# Shaping a minibinder for a MazG domain

A tryptophan, the largest of the side chains, sits among charged and aliphatic residues on a helical face of our target, a Methylobacteriaceae protein containing a putative catalytic core domain of the NTP pyrophosphohydrolase MazG.

Target sequence: MIATLVALVRDAAAQARLVARSYPAGCSADALPWTVIKPFDDHVRGNVERDPRIEDGRDQVLIAAVNLAEARPGDEDDVPERGRLVKAINDLEWVVLSRGIANRAAAASGYGEAGERLREAARRPSP

The binder has 65 residues and meets this face with two helices.

Starting sequence: NEMEGFSPEEKVAYRAFKRELRKLIRQFHAAKASGSGDAQARAEATTKKLRKAYREWRAVRRAQQ

Co-folded model of the target and the binder:
């Protein structure tokens, strides 16, 4: 269960990052926000409880995608907006892993040994 | 508070941008439920409006700097 959720979230983030790095290849400016967020909405939204921090992270990805979509096509290799979109995707990945696992552990048994192990698995490798 | 420090004009423009953003999310969910063949076209049309609202919000912010 937890391992499956982690794999789904990591796969969604990897797909989103590929879109961000490849843009505008295969993706119009009007399609970019939809295309970037779709893997998370398809695979993650139904597998984690609603959480304001996850919603904020999703919103930040969409905002960063719009900002990249507003960049001129000839400037995209030097445009810092691509880096900001990748960072927003990484931040969303992290908040989904940390909040989704914590919320699931709390629901499963409260604060027992299983809950502690799940929280440790969700911790960032380095602050 | 995502609107911390915003002027009244910036709040109005940001809310308009957020309205289009929520519309895009609703269209994504509706496309999943309906299985419509034109879901991508509708999402792209909403994204055009979203980009316009974003440009208007950013213009308000630039005018205040």
């Amino acid at each position: 269960m937890i391992a499956t959720l982690v794999a789904l979230v990591r796969d969604a983030a990897a797909q989103a990052r590929l879109v961000a790095r490849s843009y505008p290849a295969g993706c119009s400016a009007d399609a970019l926000p939809w295309t970037v967020i779709k893997p998370f909405d398809d695979h993650v939204r139904g597998n984690v409880e609603r959480d304001p921090r996850i919603e904020d992270g999703r919103d930040q990805v969409l905002i960063a995608a719009v900002n990249l979509a507003e960049a001129r096509p000839g400037d995209e290799d030097d445009v810092p907006e691509r880096g900001r979109l990748v960072k927003a995707i990484n931040d969303l990945e992290w908040v989904v892993l940390s909040r989704g696992i914590a919320n699931r552990a709390a629901a499963a048994s409260g604060y027992g040994e299983a809950g502690e192990r799940l929280r440790e698995a969700a911790r960032r490798p380095s602050p | 508070n995502e609107m911390e420090g915003f002027s009244p004009e910036e709040k109005v423009a940001y809310r308009a941008f957020k309205r289009e953003l929520r519309k895009l999310i609703r269209q994504f969910h509706a496309a999943k439920a309906s299985g419509s063949g034109d879901a991508q076209a509708r999402a792209e049309a909403t994204t055009k409006k979203l980009r316009k609202a974003y440009r208007e919000w950013r213009a308000v912010r630039r005018a205040q700097q």

All structures and outcomes here come from a structure prediction model, not from measurement, and real binding may differ. Each candidate makes one swap in the working design, the best so far, and that swap is carried forward only if predicted binding is stronger.

## Glu44Asp

What happens when Glu44Asp shortens an acid on the binder's second helix? Predicted binding is weaker. Glu44 rests against the target's Asp30 and Ala31, whereas the candidate cannot be placed reliably. Since the charge is unchanged, side-chain length may matter, or aspartate's poorer fit in helices.

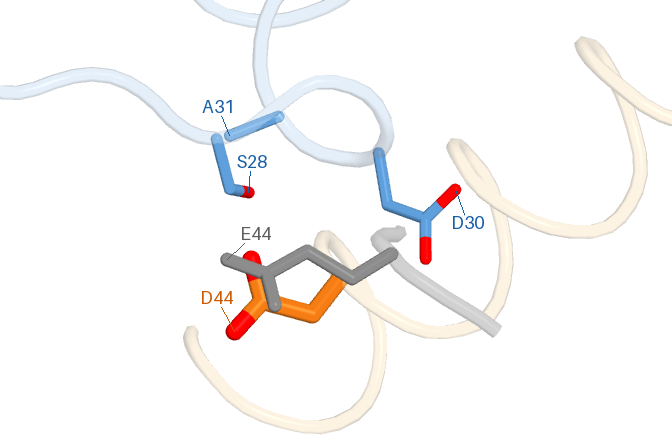
Glu44Asp laid onto the earlier pose, with the old side chain gray, the new one orange, and target Ser28, Asp30 and Ala31 blue. In every panel, a dashed line is a polar contact in that particular model; only those that persist from model to model count as bonds in the text.

## Thr47Asp

How does Thr47Asp fare, one turn along? It is predicted to destabilize the complex. Thr47 touches the target's Asp30 and Pro33 and hydrogen-bonds to the Asp30 backbone. With aspartate, no dependable arrangement emerges, plausibly because two negative charges would meet.

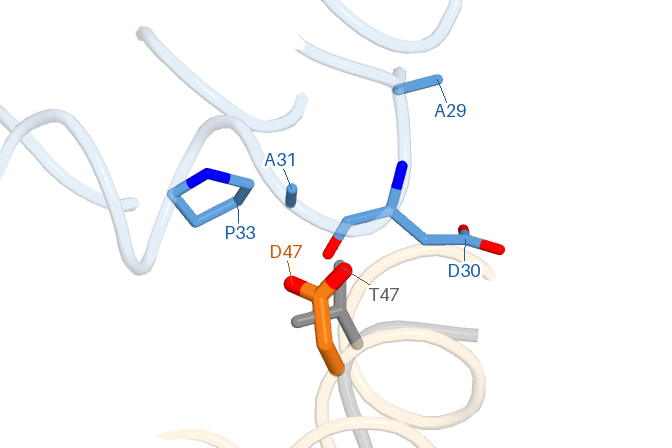
Thr47Asp laid onto the earlier pose, beside target Ala29, Asp30, Ala31 and Pro33.

## Lys48Arg

Does Lys48Arg, exchanging one positive residue for another, make a difference? Predicted binding is about the same, so lysine stays. Both side chains lie against the target's Asp30. Arginine adds a salt bridge to it, and binder Leu21 picks up target Ile63, but extra contacts need not bring an advantage.

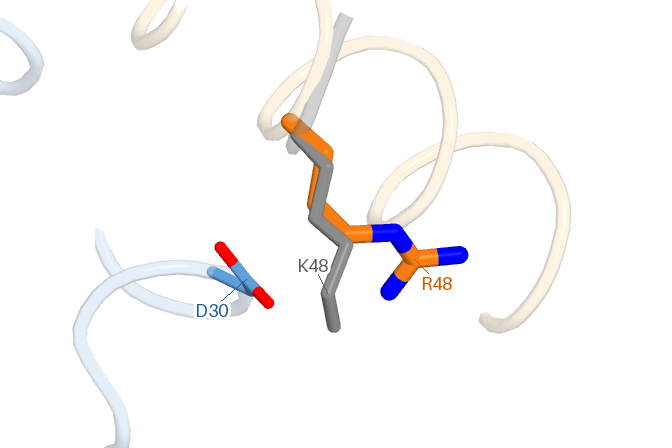
Lys48Arg beside target Asp30.

## Arg55Gln

What if Arg55Gln removes a charge farther along the second helix? Predicted binding weakens. Arg55 leans on the target's Glu70 and forms a salt bridge with it. Neutral glutamine cannot supply that pairing, which may explain the candidate's uncertain placement.

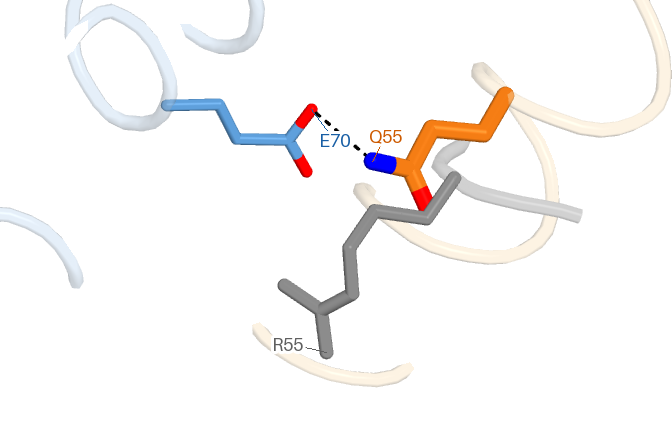
Arg55Gln beside target Glu70.

## Arg55Asn

And the shorter amide of Arg55Asn? This too is predicted to destabilize the complex, again with no trustworthy binding geometry. Together, the two swaps suggest that the target's Glu70 favors a long, positive partner.

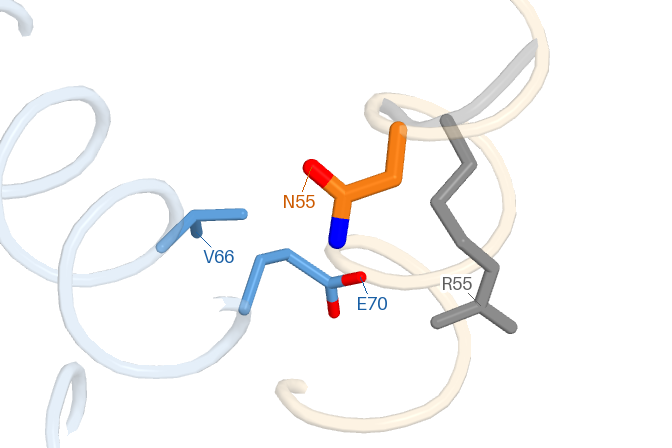
Arg55Asn laid onto the earlier pose, beside target Val66 and Glu70.

## Leu21Lys

What does Leu21Lys do on the first helix? It gives weaker predicted binding. Leu21 nestles against the target's Asp59 and Leu62. Lysine could in principle pair with the acid, yet the candidate finds no convincing position, suggesting that leucine's nonpolar bulk is more useful here.

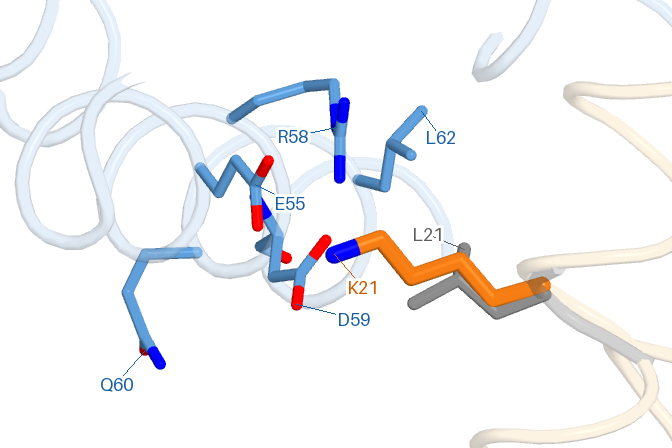
Leu21Lys laid onto the earlier pose, near target Glu55, Arg58, Asp59, Gln60 and Leu62.

## Ile25Val

How much does one carbon matter in Ile25Val, a turn away? Predicted binding is far stronger, and this candidate becomes the working design. Isoleucine touches the target's Arg58 and Leu62; valine instead meets the tryptophan, Trp34, while binder Leu21 gains target Ile63. The smaller branched side chain may let the helix settle more comfortably.

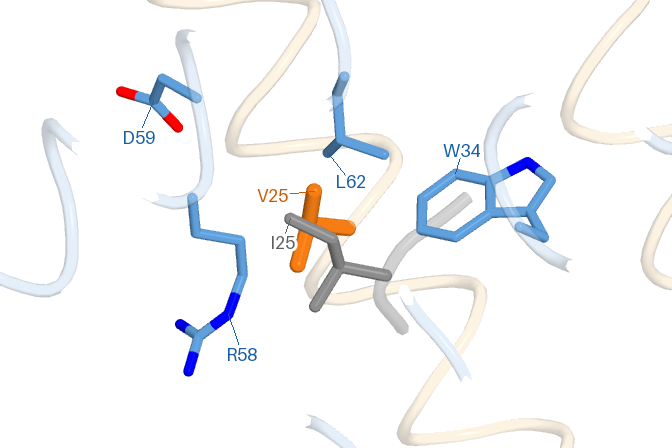
Ile25Val among target Trp34, Arg58, Asp59 and Leu62.

## Leu21Ala

What comes of trimming a neighbor with Leu21Ala? The swap is predicted to destabilize the complex greatly. Leu21 now spans the target's Asp59, Leu62 and Ile63, and with alanine the binder's placement becomes doubtful. As with lysine, losing leucine's hydrophobic surface is a likely cause.

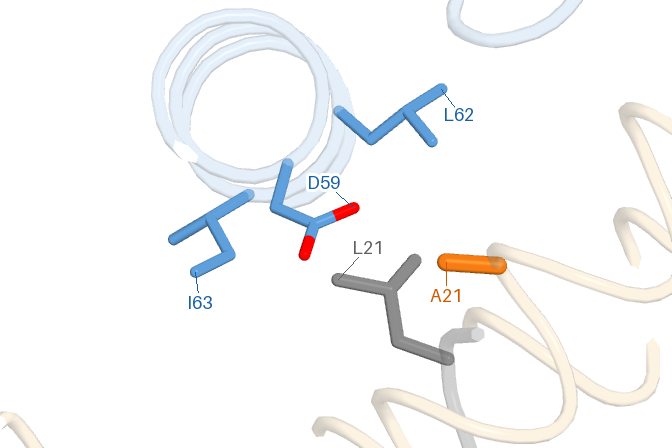
Leu21Ala beside target Asp59, Leu62 and Ile63.

## Arg51Asn

Back on the second helix, where does Arg51Asn lead? To far weaker predicted binding. Arg51 forms salt bridges with the target's Asp30 and Glu70. Short, neutral asparagine presumably cannot link these acids, and the candidate has no reliable fit.

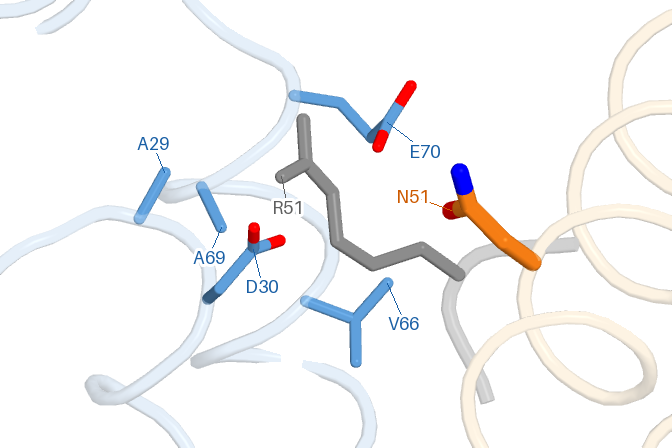
Arg51Asn laid onto the earlier pose, near target Ala29, Asp30, Val66, Ala69 and Glu70.

## His29Leu

Suppose His29Leu makes the first helix more hydrophobic: what follows? Predicted binding is weaker. In the working design, His29 touches the target's Asp41 and Arg45, while leucine keeps only Arg45. A polar ring probably suits these charged surroundings better.

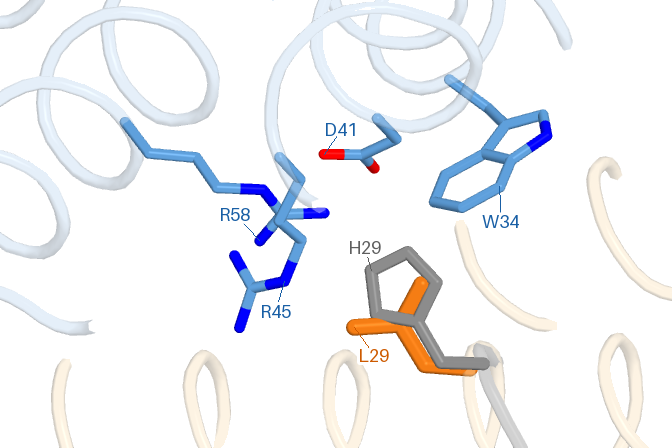
His29Leu near target Trp34, Asp41, Arg45 and Arg58.

## Thr46Ile

What about a greasier side chain on the second helix, through Thr46Ile? It is predicted to destabilize the complex. Threonine and isoleucine both lie against the target's Trp34, so the contacts leave the difference unexplained.

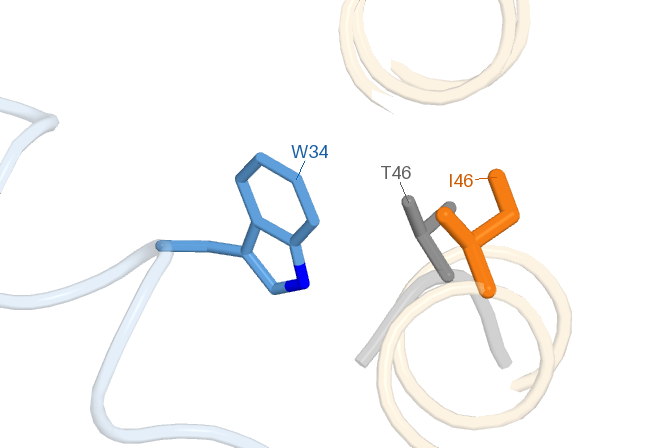
Thr46Ile beside target Trp34.

## Glu2Ile

Does Glu2Ile, in a loop near the binder's N-terminus, have any effect? Predicted binding is much weaker. Either residue only grazes the target's Gln60, and that offers no explanation for so large a change.

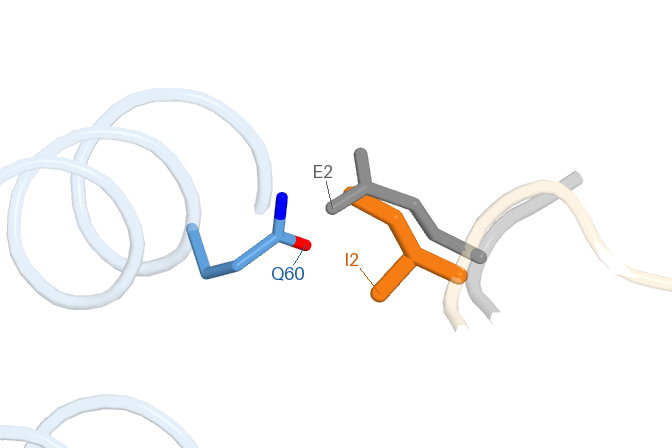
Glu2Ile near target Gln60.

## Lys32Val

How does the complex respond to Lys32Val on the first helix? The swap is predicted to stabilize it greatly, and joins Val25 in the working design. Lys32 forms a salt bridge with the target's Asp42 but sits near the like charge of its Lys38. Valine instead rests on target Trp34 and Asp41. Relieving repulsion and covering the tryptophan may outweigh the lost bridge.

The binder also shifts. Its Val25, Phe28 and His29 gain the target's Leu62, Pro33 and Arg58, respectively, while its Phe17 leaves target Ile63 and its Lys18 and Leu21 leave target Asp59.

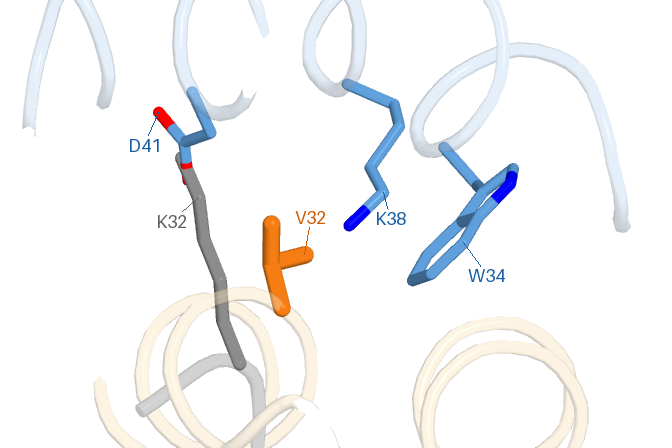
Lys32Val with the old binder laid onto the new pose, near target Trp34, Lys38 and Asp41.

## Leu50Arg

What happens when Leu50Arg adds a charge to the second helix? Predicted binding becomes far weaker. Leu50 sits on the target's Leu62 and Val66, and the arginine candidate cannot be positioned with confidence. Burying a charge against this hydrophobic patch is probably costly.

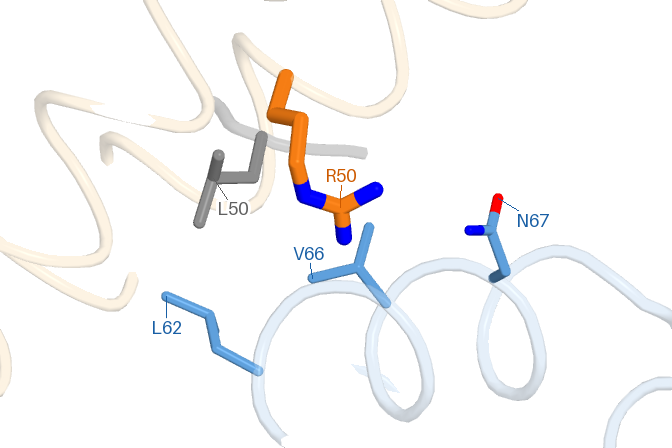
Leu50Arg laid onto the earlier pose, beside target Leu62, Val66 and Asn67.

## Thr47Val

What if Thr47Val replaces a hydroxyl with a methyl? Predicted binding is essentially unchanged, and threonine is retained. Both residues touch the target's Asp30 and Pro33, and Thr47 already lacks its earlier hydrogen bond in this working design. Set beside the aspartate result, this suggests that a small, branched, uncharged residue is what fits.

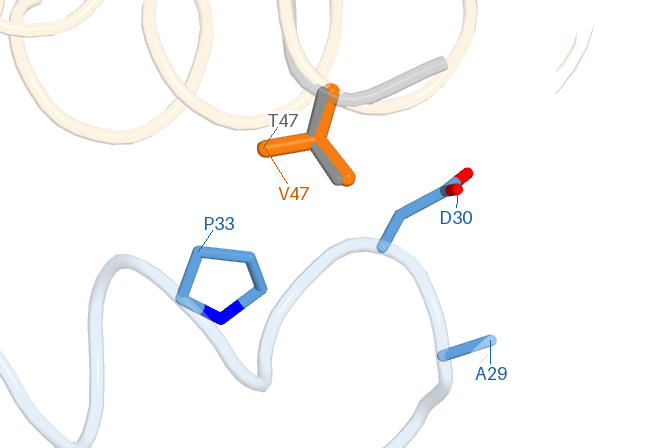
Thr47Val beside target Ala29, Asp30 and Pro33.

## Gln40Ile

How does Gln40Ile fare, early in the second helix? It is predicted to destabilize the complex severely. Both residues touch the target's Trp34, and binder Thr47 regains its hydrogen bond to the target's Asp30 backbone. However, binder Val32 loses target Trp34 and Asp41, and binder Ala39 also loses Trp34. Branched isoleucine may disturb the fit around the ring.

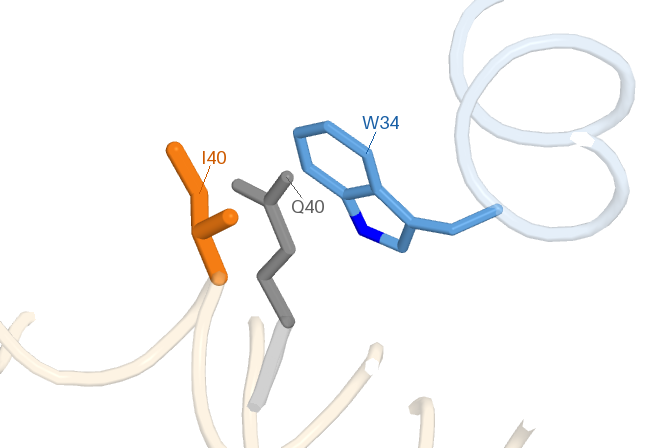
Gln40Ile beside target Trp34.

## Ala33Tyr

What does the aromatic ring of Ala33Tyr bring to the first helix? Much weaker predicted binding. Alanine only brushes the target's Arg45, and tyrosine finds no lasting partner. Binder Phe17, Lys18 and Leu21 recover their earlier contacts, while Val25 loses target Leu62 and His29 loses its packing and hydrogen bond with target Arg58. The ring may indirectly undo part of the shift that accompanies Lys32Val.

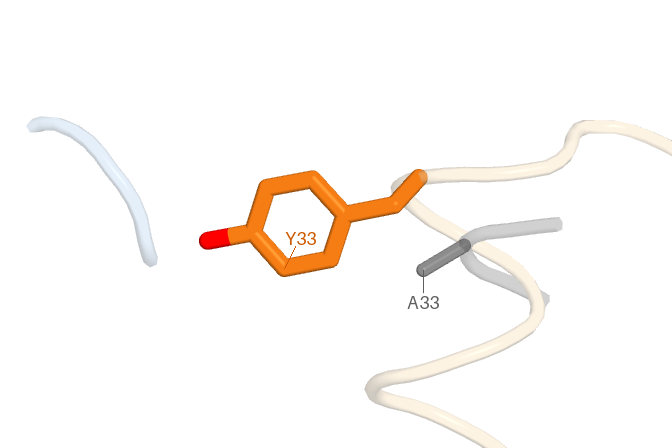
Ala33Tyr with the old binder laid onto the new pose and no target residue close enough to draw.

## What the target asks of a binder

The best design carries Ile25Val and Lys32Val. Its interface is modelled with confidence, and its predicted binding is far stronger than the starting design's.

Final sequence: NEMEGFSPEEKVAYRAFKRELRKLVRQFHAAVASGSGDAQARAEATTKKLRKAYREWRAVRRAQQ

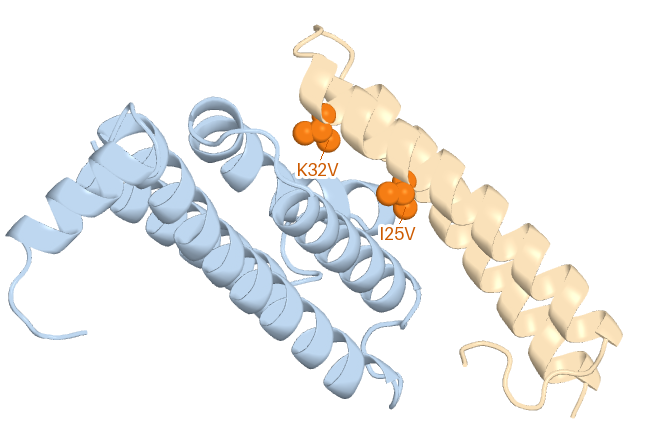
The whole final complex, with the target pale blue, the binder pale orange, and the Ile25Val and Lys32Val side chains as orange spheres.

The predictions favor a close fit around the target's Trp34, supplied by binder Phe28, Val32, Ala39, Gln40 and Ala43. For the target's Leu62 and Val66 patch, they favor nonpolar partners: compact Val25 against the former and Leu50 against both. Leucine is also preferred at binder position 21, although it is tested only before the shift.

Around this core, the models favor long, positive Arg51 and Arg55 facing the target's Glu70, with Arg51 also reaching its Asp30. Near that aspartate, binder position 44 prefers glutamate, 47 accepts threonine or valine, and 48 takes lysine or arginine. The binder's polar His29 hydrogen-bonds to target Arg58 and Asp59, while its own Tyr54 and Arg58, neither varied here, meet target Asn67.

The predictions argue against neutralizing Arg51 or Arg55, placing like charges together, pushing charge into the hydrophobic patch, or assuming that a greasier residue will help, as binder positions 2, 29, 33, 40 and 46 illustrate. They favor nonpolar side chains sized to their space, bordered by complementary charges.